Student: The target is an outer membrane protein beta-barrel domain-containing protein from Hymenobacter: MKFSAFLLGTALALPLAAAQTSPNKSYVGLNAGASFALGDFGKADYFNNQAGFAKTGLHVALDGAHFFGGGIVGLAGQVAFTDNGRLTAKDLTDQFGPGFTDGFGVAESTLRSDKRYRRLTAMVGPTFMFGGDKLKLEVRGLVGLVHSLGTPTVTVQLEDNDQTLLTQYSSTSTVFGYQAGLGLHYALTPALGVVLRGDYLGASDLSIDNANRTNNAGRLQTKQPVTALNTSLGLTFAFGK

The starting design is a 77-residue minibinder: MSEEEKEKRLEEVRERLKKLAQKNPQAQIFYILFERYMKNPSIKLESFEHARKFLLNFFQDLPEELEEILKMIEEIA

Computed backbone of the complex, before any changes:
């Protein structure tokens, strides 16, 4: 009963929503806002090797959609830049844990970190837009590529500065990703609008290489999941018929 | 445990770490830390478990032989 009622309800709701929706023009948009790191990507837990310590940061996107026949179904695309911050001083000290820094007499050891979580995304997929002339809700699902421009580095040194214990390198890998998003569009004029967006981003894990200082020690990889909620405000320019 | 037996076990740990460190980067890290312990015994042996936990942030797993050596350190402590 529950599955049958759900499928039947969905099958009836889509035609009714289409009949009540005003025509949808194509649009291009420019969006800016915040990215909230989710799941392991945003965790600050030094016992979890998938914890990313990623921060809330900047999200900027260029997007657009075309609606087939001006209907509710369309094809959307997005290119975005996102920055989820870097490791802080607290992040660095908490990674050692109490026994490591005090136990080895390396409380004065230098932890160094540079680089930030930065990525480019390029994605396409179906979109659905419903509503009247002034206010519309858009739901979209996008798939494509997530390219890391960098991830934080970590260098662990002992007090004498000649003893690098560990180096974690910045990742520049490209992985597959997806988004599920909501957009609330408000028309200011027939051609100009504003949109409030929330997009959930998921991706395959980034590969991050680690090494110690000694020669030919080899490279070991950690897998870093990337999940985020990207929120933004945007301007849209509608065109076409 | 006598000081002579402890020293003997610590030297066994040192030799096993040195050998493993020639081919395993994770063991190299623990060998460096163990050499520092040997030079400064005020370092507590319990600190090796904290170092193990820290390093698991950067690696998925430790090799089985390295885990055995770290267990030997724990038993001495």
């Amino acid at each position: 009963m529950k599955f049958s009622a759900f499928l039947l309800g969905t099958a009836l709701a889509l035609p009714l929503a289409a009949a009540q929706t005003s025509p949808n023009k194509s649009y291009v948009g420019l969006n800016a806002g915040a990215s909230f790191a989710l799941g392991d990507f945003g965790k600050a837990d030094y016992f979890n090797n998938q914890a990313g310590f990623a921060k809330t940061g900047l999200h900027v996107a260029l997007d657009g959609a075309h609606f087939f026949g001006g209907g509710i179904v369309g094809l959307a695309g997005q290119v975005a830049f996102t920055d989820n911050g870097r490791l802080t001083a607290k992040d660095l000290t908490d990674q050692f844990g109490p026994g490591f820094t005090d136990g080895f007499g390396v409380a004065e050891s230098t932890l160094r970190s540079d680089k930030r979580y930065r990525r480019l995304t390029a994605m396409v997929g179906p979109t659905f837009m419903f509503g009247g002339d002034k206010l519309k809700l858009e739901v979209r699902g996008l798939v494509g590529l997530v390219h890391s421009l960098g991830t934080p580095t970590v260098t662990v040194q002992l007090e004498d500065n000649d003893q690098t214990l560990l180096t974690q390198y910045s990742s520049t890998s490209t992985v597959f990703g997806y988004q599920a998003g909501l957009g609330l569009h408000y028309a200011l004029t027939p051609a100009l609008g504003v949109v409030l967006r929330g997009d959930y981003l998921g991706a395959s894990d980034l590969s991050i290489d680690n090494a110690n200082r000694t020669n030919n020690a080899g490279r070991l990889q950690t897998k870093q999941p990337v999940t985020a909620l990207n929120t933004s405000l945007g301007l849209t320019f509608a065109f076409g018929k | 445990m006598s000081e002579e037996e402890k020293e003997k076990r610590l030297e066994e740990v040192r030799e096993r770490l040195k050998k493993l460190a020639q081919k395993n980067p994770q063991a190299q890290i623990f060998y460096i830390l163990f050499e520092r312990y040997m030079k400064n015994p005020s370092i507590k042996l319990e600190s090796f478990e904290h170092a193990r936990k820290f390093l698991l942030n950067f690696f998925q797993d430790l090799p089985e032989e390295l885990e055995e050596i770290l267990k030997m350190i724990e038993e001495i402590a």

Where do they meet?

Tutor: Binder helices 2 and 3 lie against target F100, F104, L165, L166 and L220, bordered by Y46, N49 and N212. Every structure and outcome here is computed by a prediction model, not measured. Mutated residues are always the binder's, and the partners they touch are the target's.

Student: The first trial is Q28N, H50E and N57Y. Q28 hydrogen-bonds to N212 and T214, H50 rests on G99 and F100, and N57 bonds to Y46's backbone. Upgrade or downgrade?

Tutor: A predicted upgrade, and it becomes the working design. N28 bonds to N212 and N215, while E50 keeps the histidine's partners. Y57 spreads across target Y46, N48, N49, F53 and L92 and bonds to target A51's backbone. Its ring plausibly fills space that asparagine leaves empty, though no mutation is tested alone.

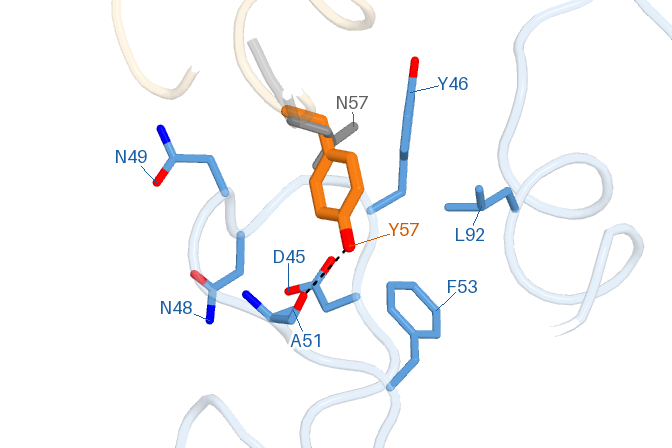
N57Y beside target Y46, N49 and F53, with the old side chain gray, the new one orange and target residues blue. Throughout, dashed lines are the polar contacts of just the one model drawn; only those that persist from model to model count as bonds in the text.

Student: Next come K23E, N28Q, E50H and Q60E. K23 grazes A217, N28 and E50 sit as described, and Q60 bonds to N49 and K223. What happens to the bound state?

Tutor: It is predicted to be destabilised. Q28 loses the bond to N215, E60 loses K223, and E23 has no steady partner. Y57 remains, so its ring alone cannot offset these changes.

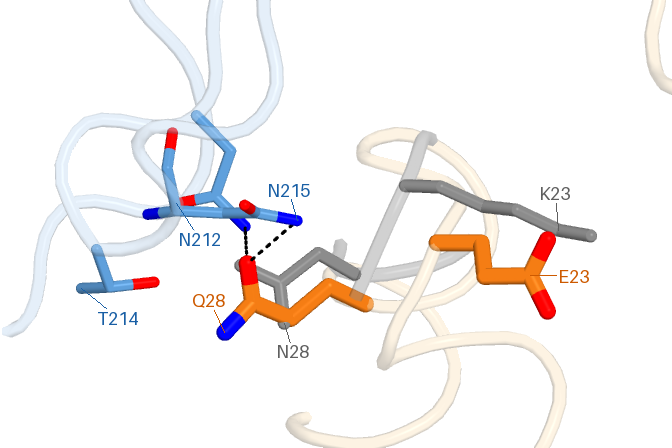
N28Q and K23E, with target N212, T214 and N215.

Student: Take Q22Y, I32N and R36Y. Q22 has no steady contact, I32 lies on Q163 and L165, and R36 touches L158 and forms a salt bridge with D160. Is this a weaker binder?

Tutor: Yes, weaker in the model. Y22 and N32 only skim the target, and Y36 reaches F104 but cannot form the salt bridge. Losing both charge pairing and hydrophobic cover probably hurts.

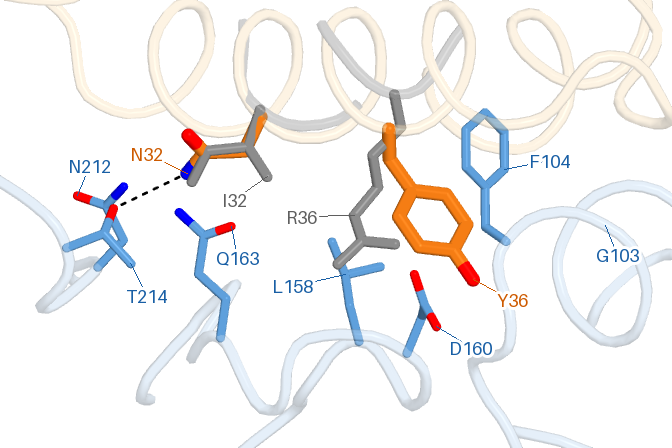
R36Y and I32N, with target F104, L158 and D160.

Student: In N24L, F54W and L56I, N24 grazes A217 and L220, L56 grazes N49, and F54 nestles among F96, F100, V156 and L166. Is binding preserved, improved or reduced?

Tutor: Reduced, by prediction. L24 and I56 stay marginal. W54 keeps those neighbours but loses a backbone bond to Y46, so the larger ring may fit less comfortably.

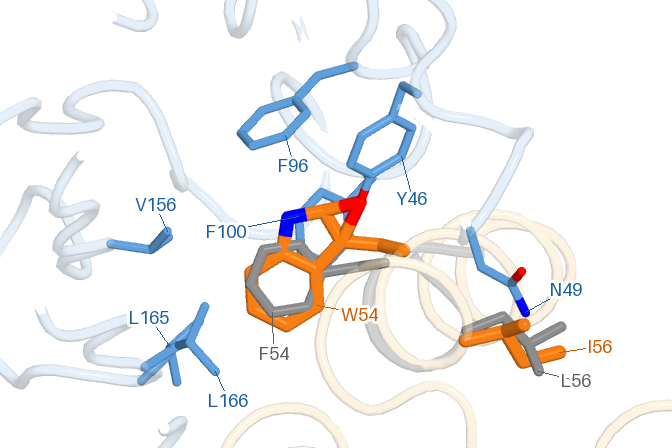
F54W and L56I, with target Y46, F96 and F100.

Student: Consider K23L, P25R, L56D and Q60M. K23 and L56 are peripheral, P25 sits against A217 and L220, and Q60 bonds to N49 and K223. Does the binder stick better?

Tutor: No, predicted binding is far worse, with no reliable docking to inspect. A long, charged arginine may not suit proline's close fit, but that is conjecture.

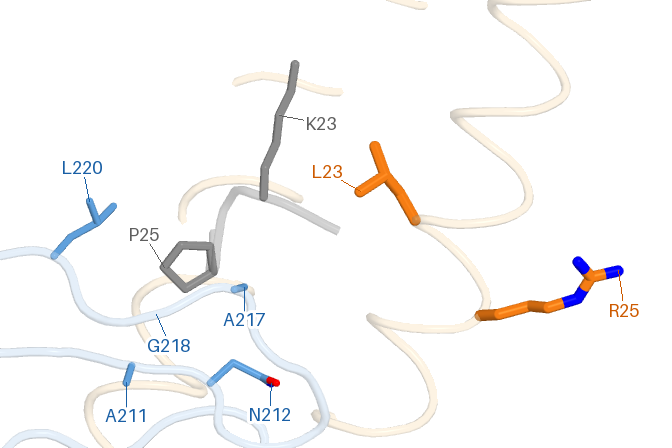
P25R and K23L laid onto the earlier design's pose, with target A217 and L220.

Student: What about P25G, I32Y, F48L and Q60Y? P25, I32 and Q60 have the same partners as before, and F48 leans on F104. Upgrade or downgrade?

Tutor: Neither; a predicted sideways move, so the working design stands. G25 and L48 make only faint contact, and Y60 loses K223. Y32 lies on L158, L165 and R213 and bonds to N161, perhaps offsetting those losses.

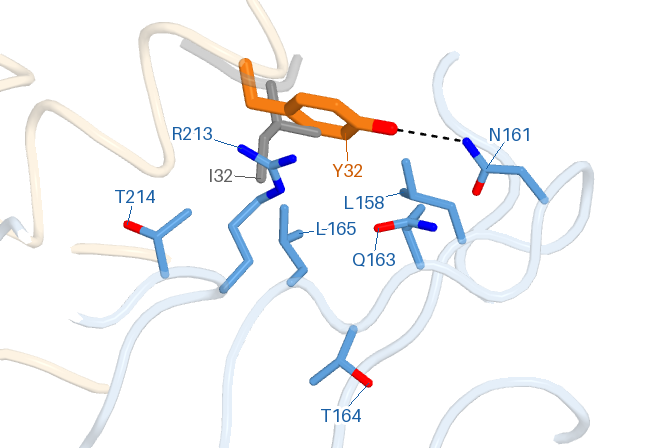
I32Y, with target L158, N161, L165 and R213.

Student: Now I29M, L33H, F54E and L56S. I29 touches L165 and N212, L33 covers F104 and L165, F54 fills its hydrophobic pocket, and L56 grazes N49. How does the bound state fare?

Tutor: The model has it greatly destabilised and cannot place the binder with confidence. Burying glutamate among hydrocarbon side chains is costly, making F54E a suspect, along with the more polar H33.

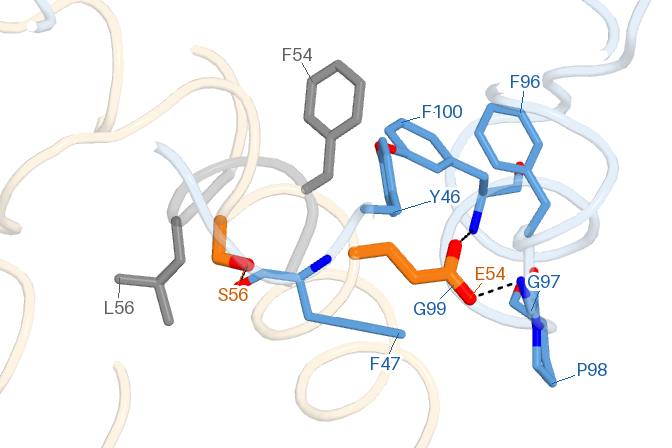
F54E and L56S, with target Y46, F96 and F100.

Student: With F59S and Q60L, F59 starts against L166, N210 and L220, and Q60 is bonded to N49 and K223. Is the result weaker?

Tutor: Yes, it is expected to be weaker. S59 keeps L220 and bonds to N49 through its backbone, but leaves L166 and N210. L60 swaps glutamine's bonds for a backbone bond with Q221. Removing the ring likely leaves a gap.

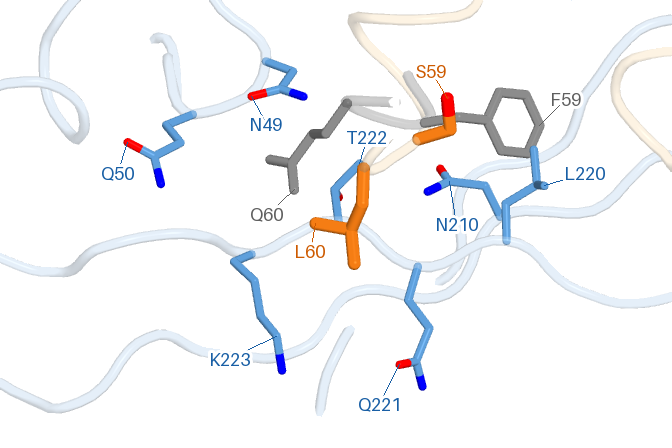
Q60L and F59S, with target N49, N210 and L220.

Student: Then Q22E, I29T, M38R and Q60G. Q22 and M38 lack steady partners, I29 touches L165 and N212, and Q60 bonds as before. Preserved, improved or reduced?

Tutor: Greatly improved in the prediction, and all four carry forward. T29 still touches L165 but adds hydrogen bonds to its backbone and to N212. Threonine's methyl and hydroxyl seem suited to this half-polar spot, though the credit cannot be separated. E22 and G60 only brush the target and R38 stays clear, so Q60's bonds appear dispensable.

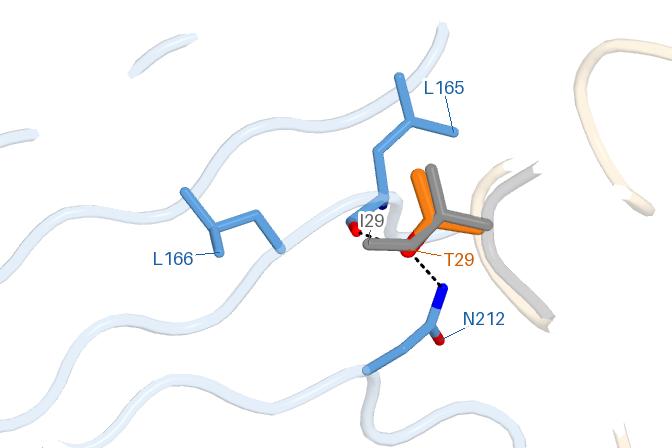
I29T, with target L165, L166 and N212.

Student: Next are F48V, F58N and F59Y. F48 leans on F104, F58 on L92, V154 and L166, and F59 on L166, N210, A211 and L220. Do they help it stick?

Tutor: No, computed binding is much worse. V48 loses F104, and N58 gives up L92 and V154 while bonding to Y46. Y59 keeps its neighbours and bonds to A211's backbone. The new bonds apparently cannot replace the lost aromatic packing.

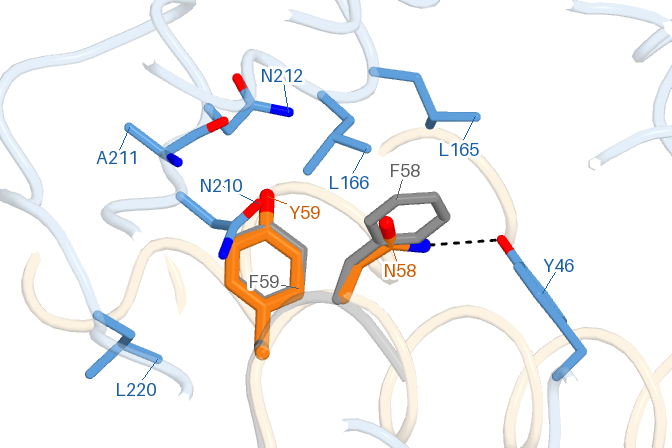
F59Y and F58N, with target Y46, L166 and A211.

Student: For K53T and L56E, K53 rests on Y46 and F47, and L56 grazes N49. Upgrade or downgrade?

Tutor: A modelled upgrade, giving a new working design. T53 keeps both aromatic partners, and E56 bonds to N49 through its backbone. Binder E50 also gains bonds to the backbone of target G99 and F100, and binder L33 reaches F100. Helix 3 may simply seat better.

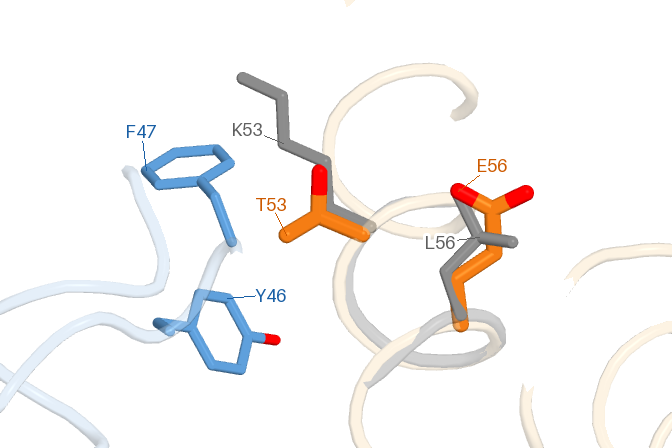
K53T and L56E, with target Y46 and F47.

Student: Consider N28D, E50N, F58Y and F59I. N28 bonds to N212, T214 and N215, and E50 has those backbone bonds. F58 and F59 flank L166. What is the effect on the bound state?

Tutor: It is strongly destabilised in the prediction, with no trustworthy arrangement. Polar anchors and aromatic packing change together, so the cause stays unresolved.

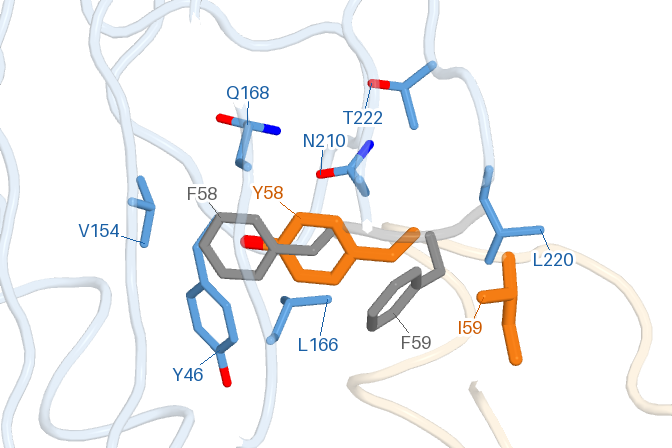
F58Y and F59I, with target V154, L166 and L220.

Student: Take K23N and E50R. K23 grazes A217, while E50 lies along G97, G99 and F100, bonding to the backbone. A weaker binder?

Tutor: Yes, predicted weaker. N23 remains marginal, while R50 only skims G99 and D102, and binder S47 loses G99. A carboxylate can accept hydrogen bonds from backbone NH groups and arginine's side chain cannot, which may explain it.

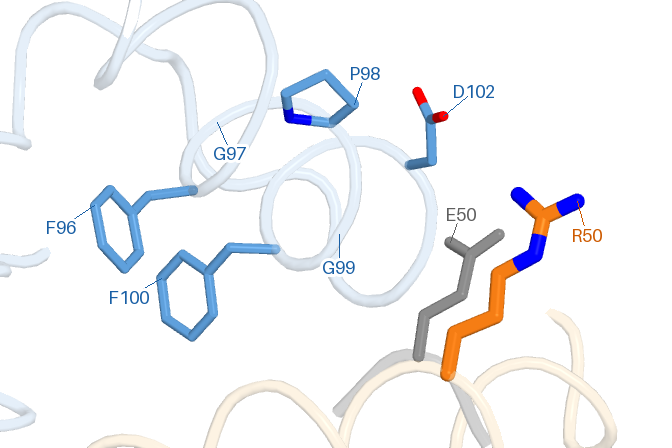
E50R, with target G99, F100 and D102.

Student: Now N24I, P25W, T29V and E50W. N24 grazes A217 and L220, P25 tucks against A211 and A217 through L220, and T29 and E50 make their hydrogen bonds. Preserved, improved or reduced?

Tutor: Sharply reduced by the model, which finds no convincing placement. Valine lacks threonine's hydroxyl, and the tryptophans could crowd close-fitting positions.

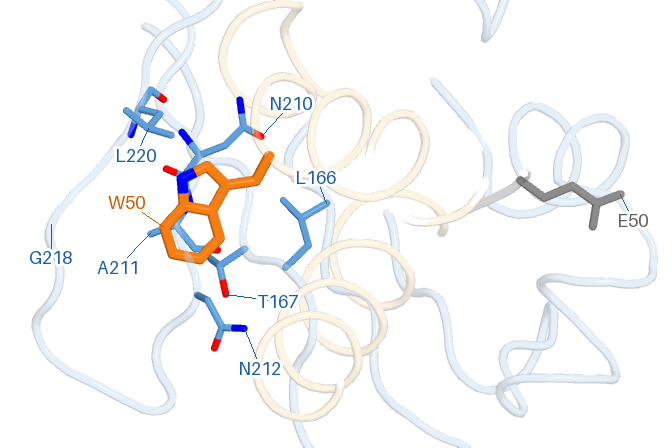
E50W laid onto the earlier design's pose, with target L166, N210 and L220.

Student: In M1P, N28D and L70I, M1 and L70 have no steady target contact, while N28 bonds to N212, T214 and N215. Does it stick better?

Tutor: No, predicted binding is worse. D28 gains a salt bridge with R213 but loses asparagine's hydrogen bonds, and binder A21 loses N215. The loop probably prefers an amide, which both donates and accepts. P1 and I70 remain off the interface, though they could affect the fold.

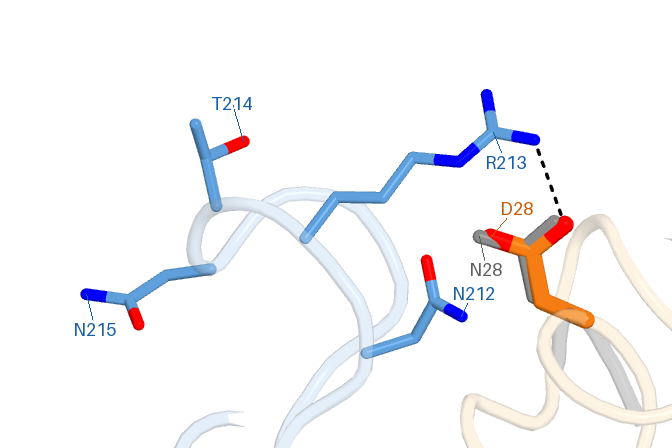
N28D, with target N212, R213, T214 and N215.

Student: What of P25F, T29I, I43Y and E50Y? P25 tucks against the loop around A217, T29 bonds to L165 and N212, I43 touches G103 and F104, and E50 bonds to G99 and F100. Upgrade or downgrade?

Tutor: A large predicted downgrade. F25 makes broad contact and a backbone bond with A217, but I29 and Y50 lose their predecessors' hydrogen bonds, and Y43 hardly reaches F104. Extra bulk seems a poor exchange for those bonds.

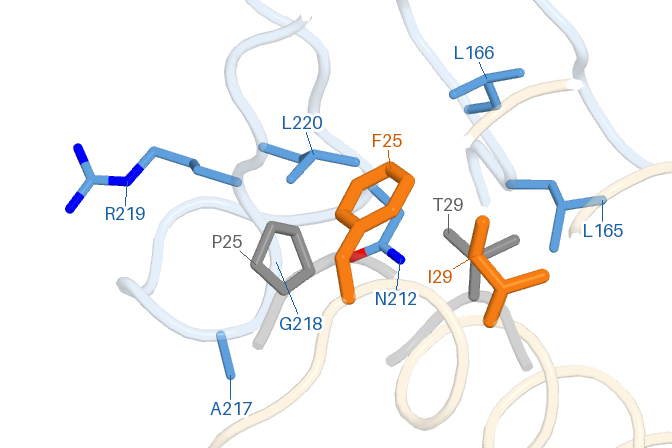
P25F and T29I, with target L165, N212 and A217.

Student: Consider P25I, L33Q, E50R and Y57F. P25 and E50 sit as before, L33 covers F100, F104 and L165, and Y57 lies across Y46 and N49, bonding to target A51's backbone. How does the bound state change?

Tutor: It is predicted to be heavily destabilised, with no dependable binding geometry. Q33 puts an amide against hydrophobic residues, F57 lacks the hydroxyl, and R50 removes the carboxylate. Any could contribute.

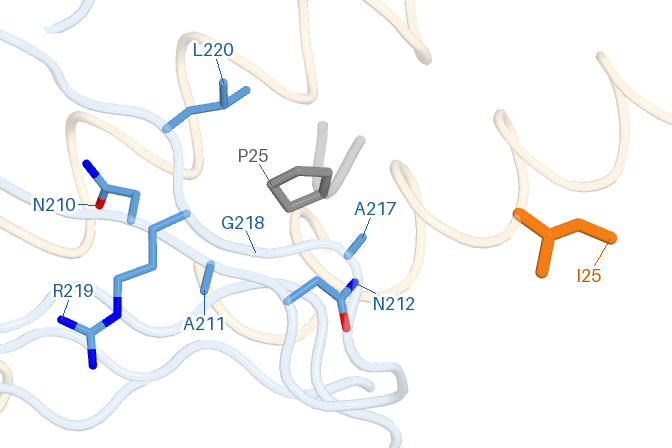
P25I laid onto the earlier design's pose, with target A211, A217 and L220.

Student: Which design is best overall?

Tutor: The working design from trial 11, predicted to bind far better than the start, with a confidently modelled interface. It carries Q22E, Q28N, I29T, M38R, H50E, K53T, L56E, N57Y and Q60G: MSEEEKEKRLEEVRERLKKLAEKNPQANTFYILFERYRKNPSIKLESFEEARTFLEYFFGDLPEELEEILKMIEEIA

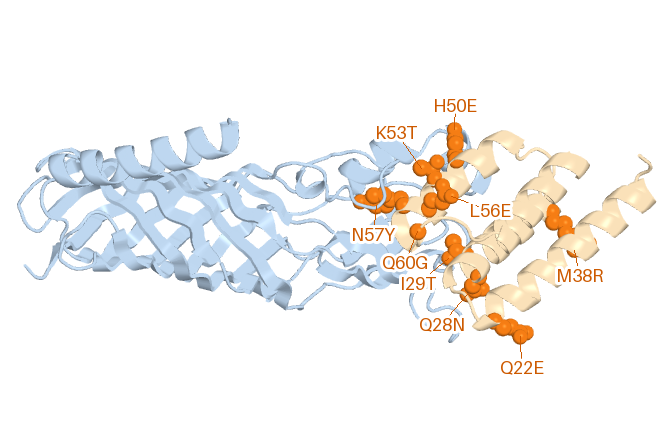
The final complex, with the target pale blue, the binder pale orange and side chains that differ from the start as orange spheres.

Student: So what does this target want?

Tutor: The predictions favor a hydrophobic centre with well-placed polar groups around it. Binder F54, F58 and F59 surround target L166, while L33, I43 and F48 cover target F104. Tyrosine at 57 spans the target's Y46 loop.

At the edges, they favor asparagine at 28 and threonine at 29 for target N212 and its neighbours, arginine at 36 for target D160, and glutamate at 50 for the backbone of target G99 and F100. Position 25 does best small, and 60 needs no side chain.

They disfavor bulk at 25, polar replacements for the central hydrophobic residues, and giving up the hydrogen bonds at 28, 29 or 50. Because the mutations come in groups, each single-position preference is an inference.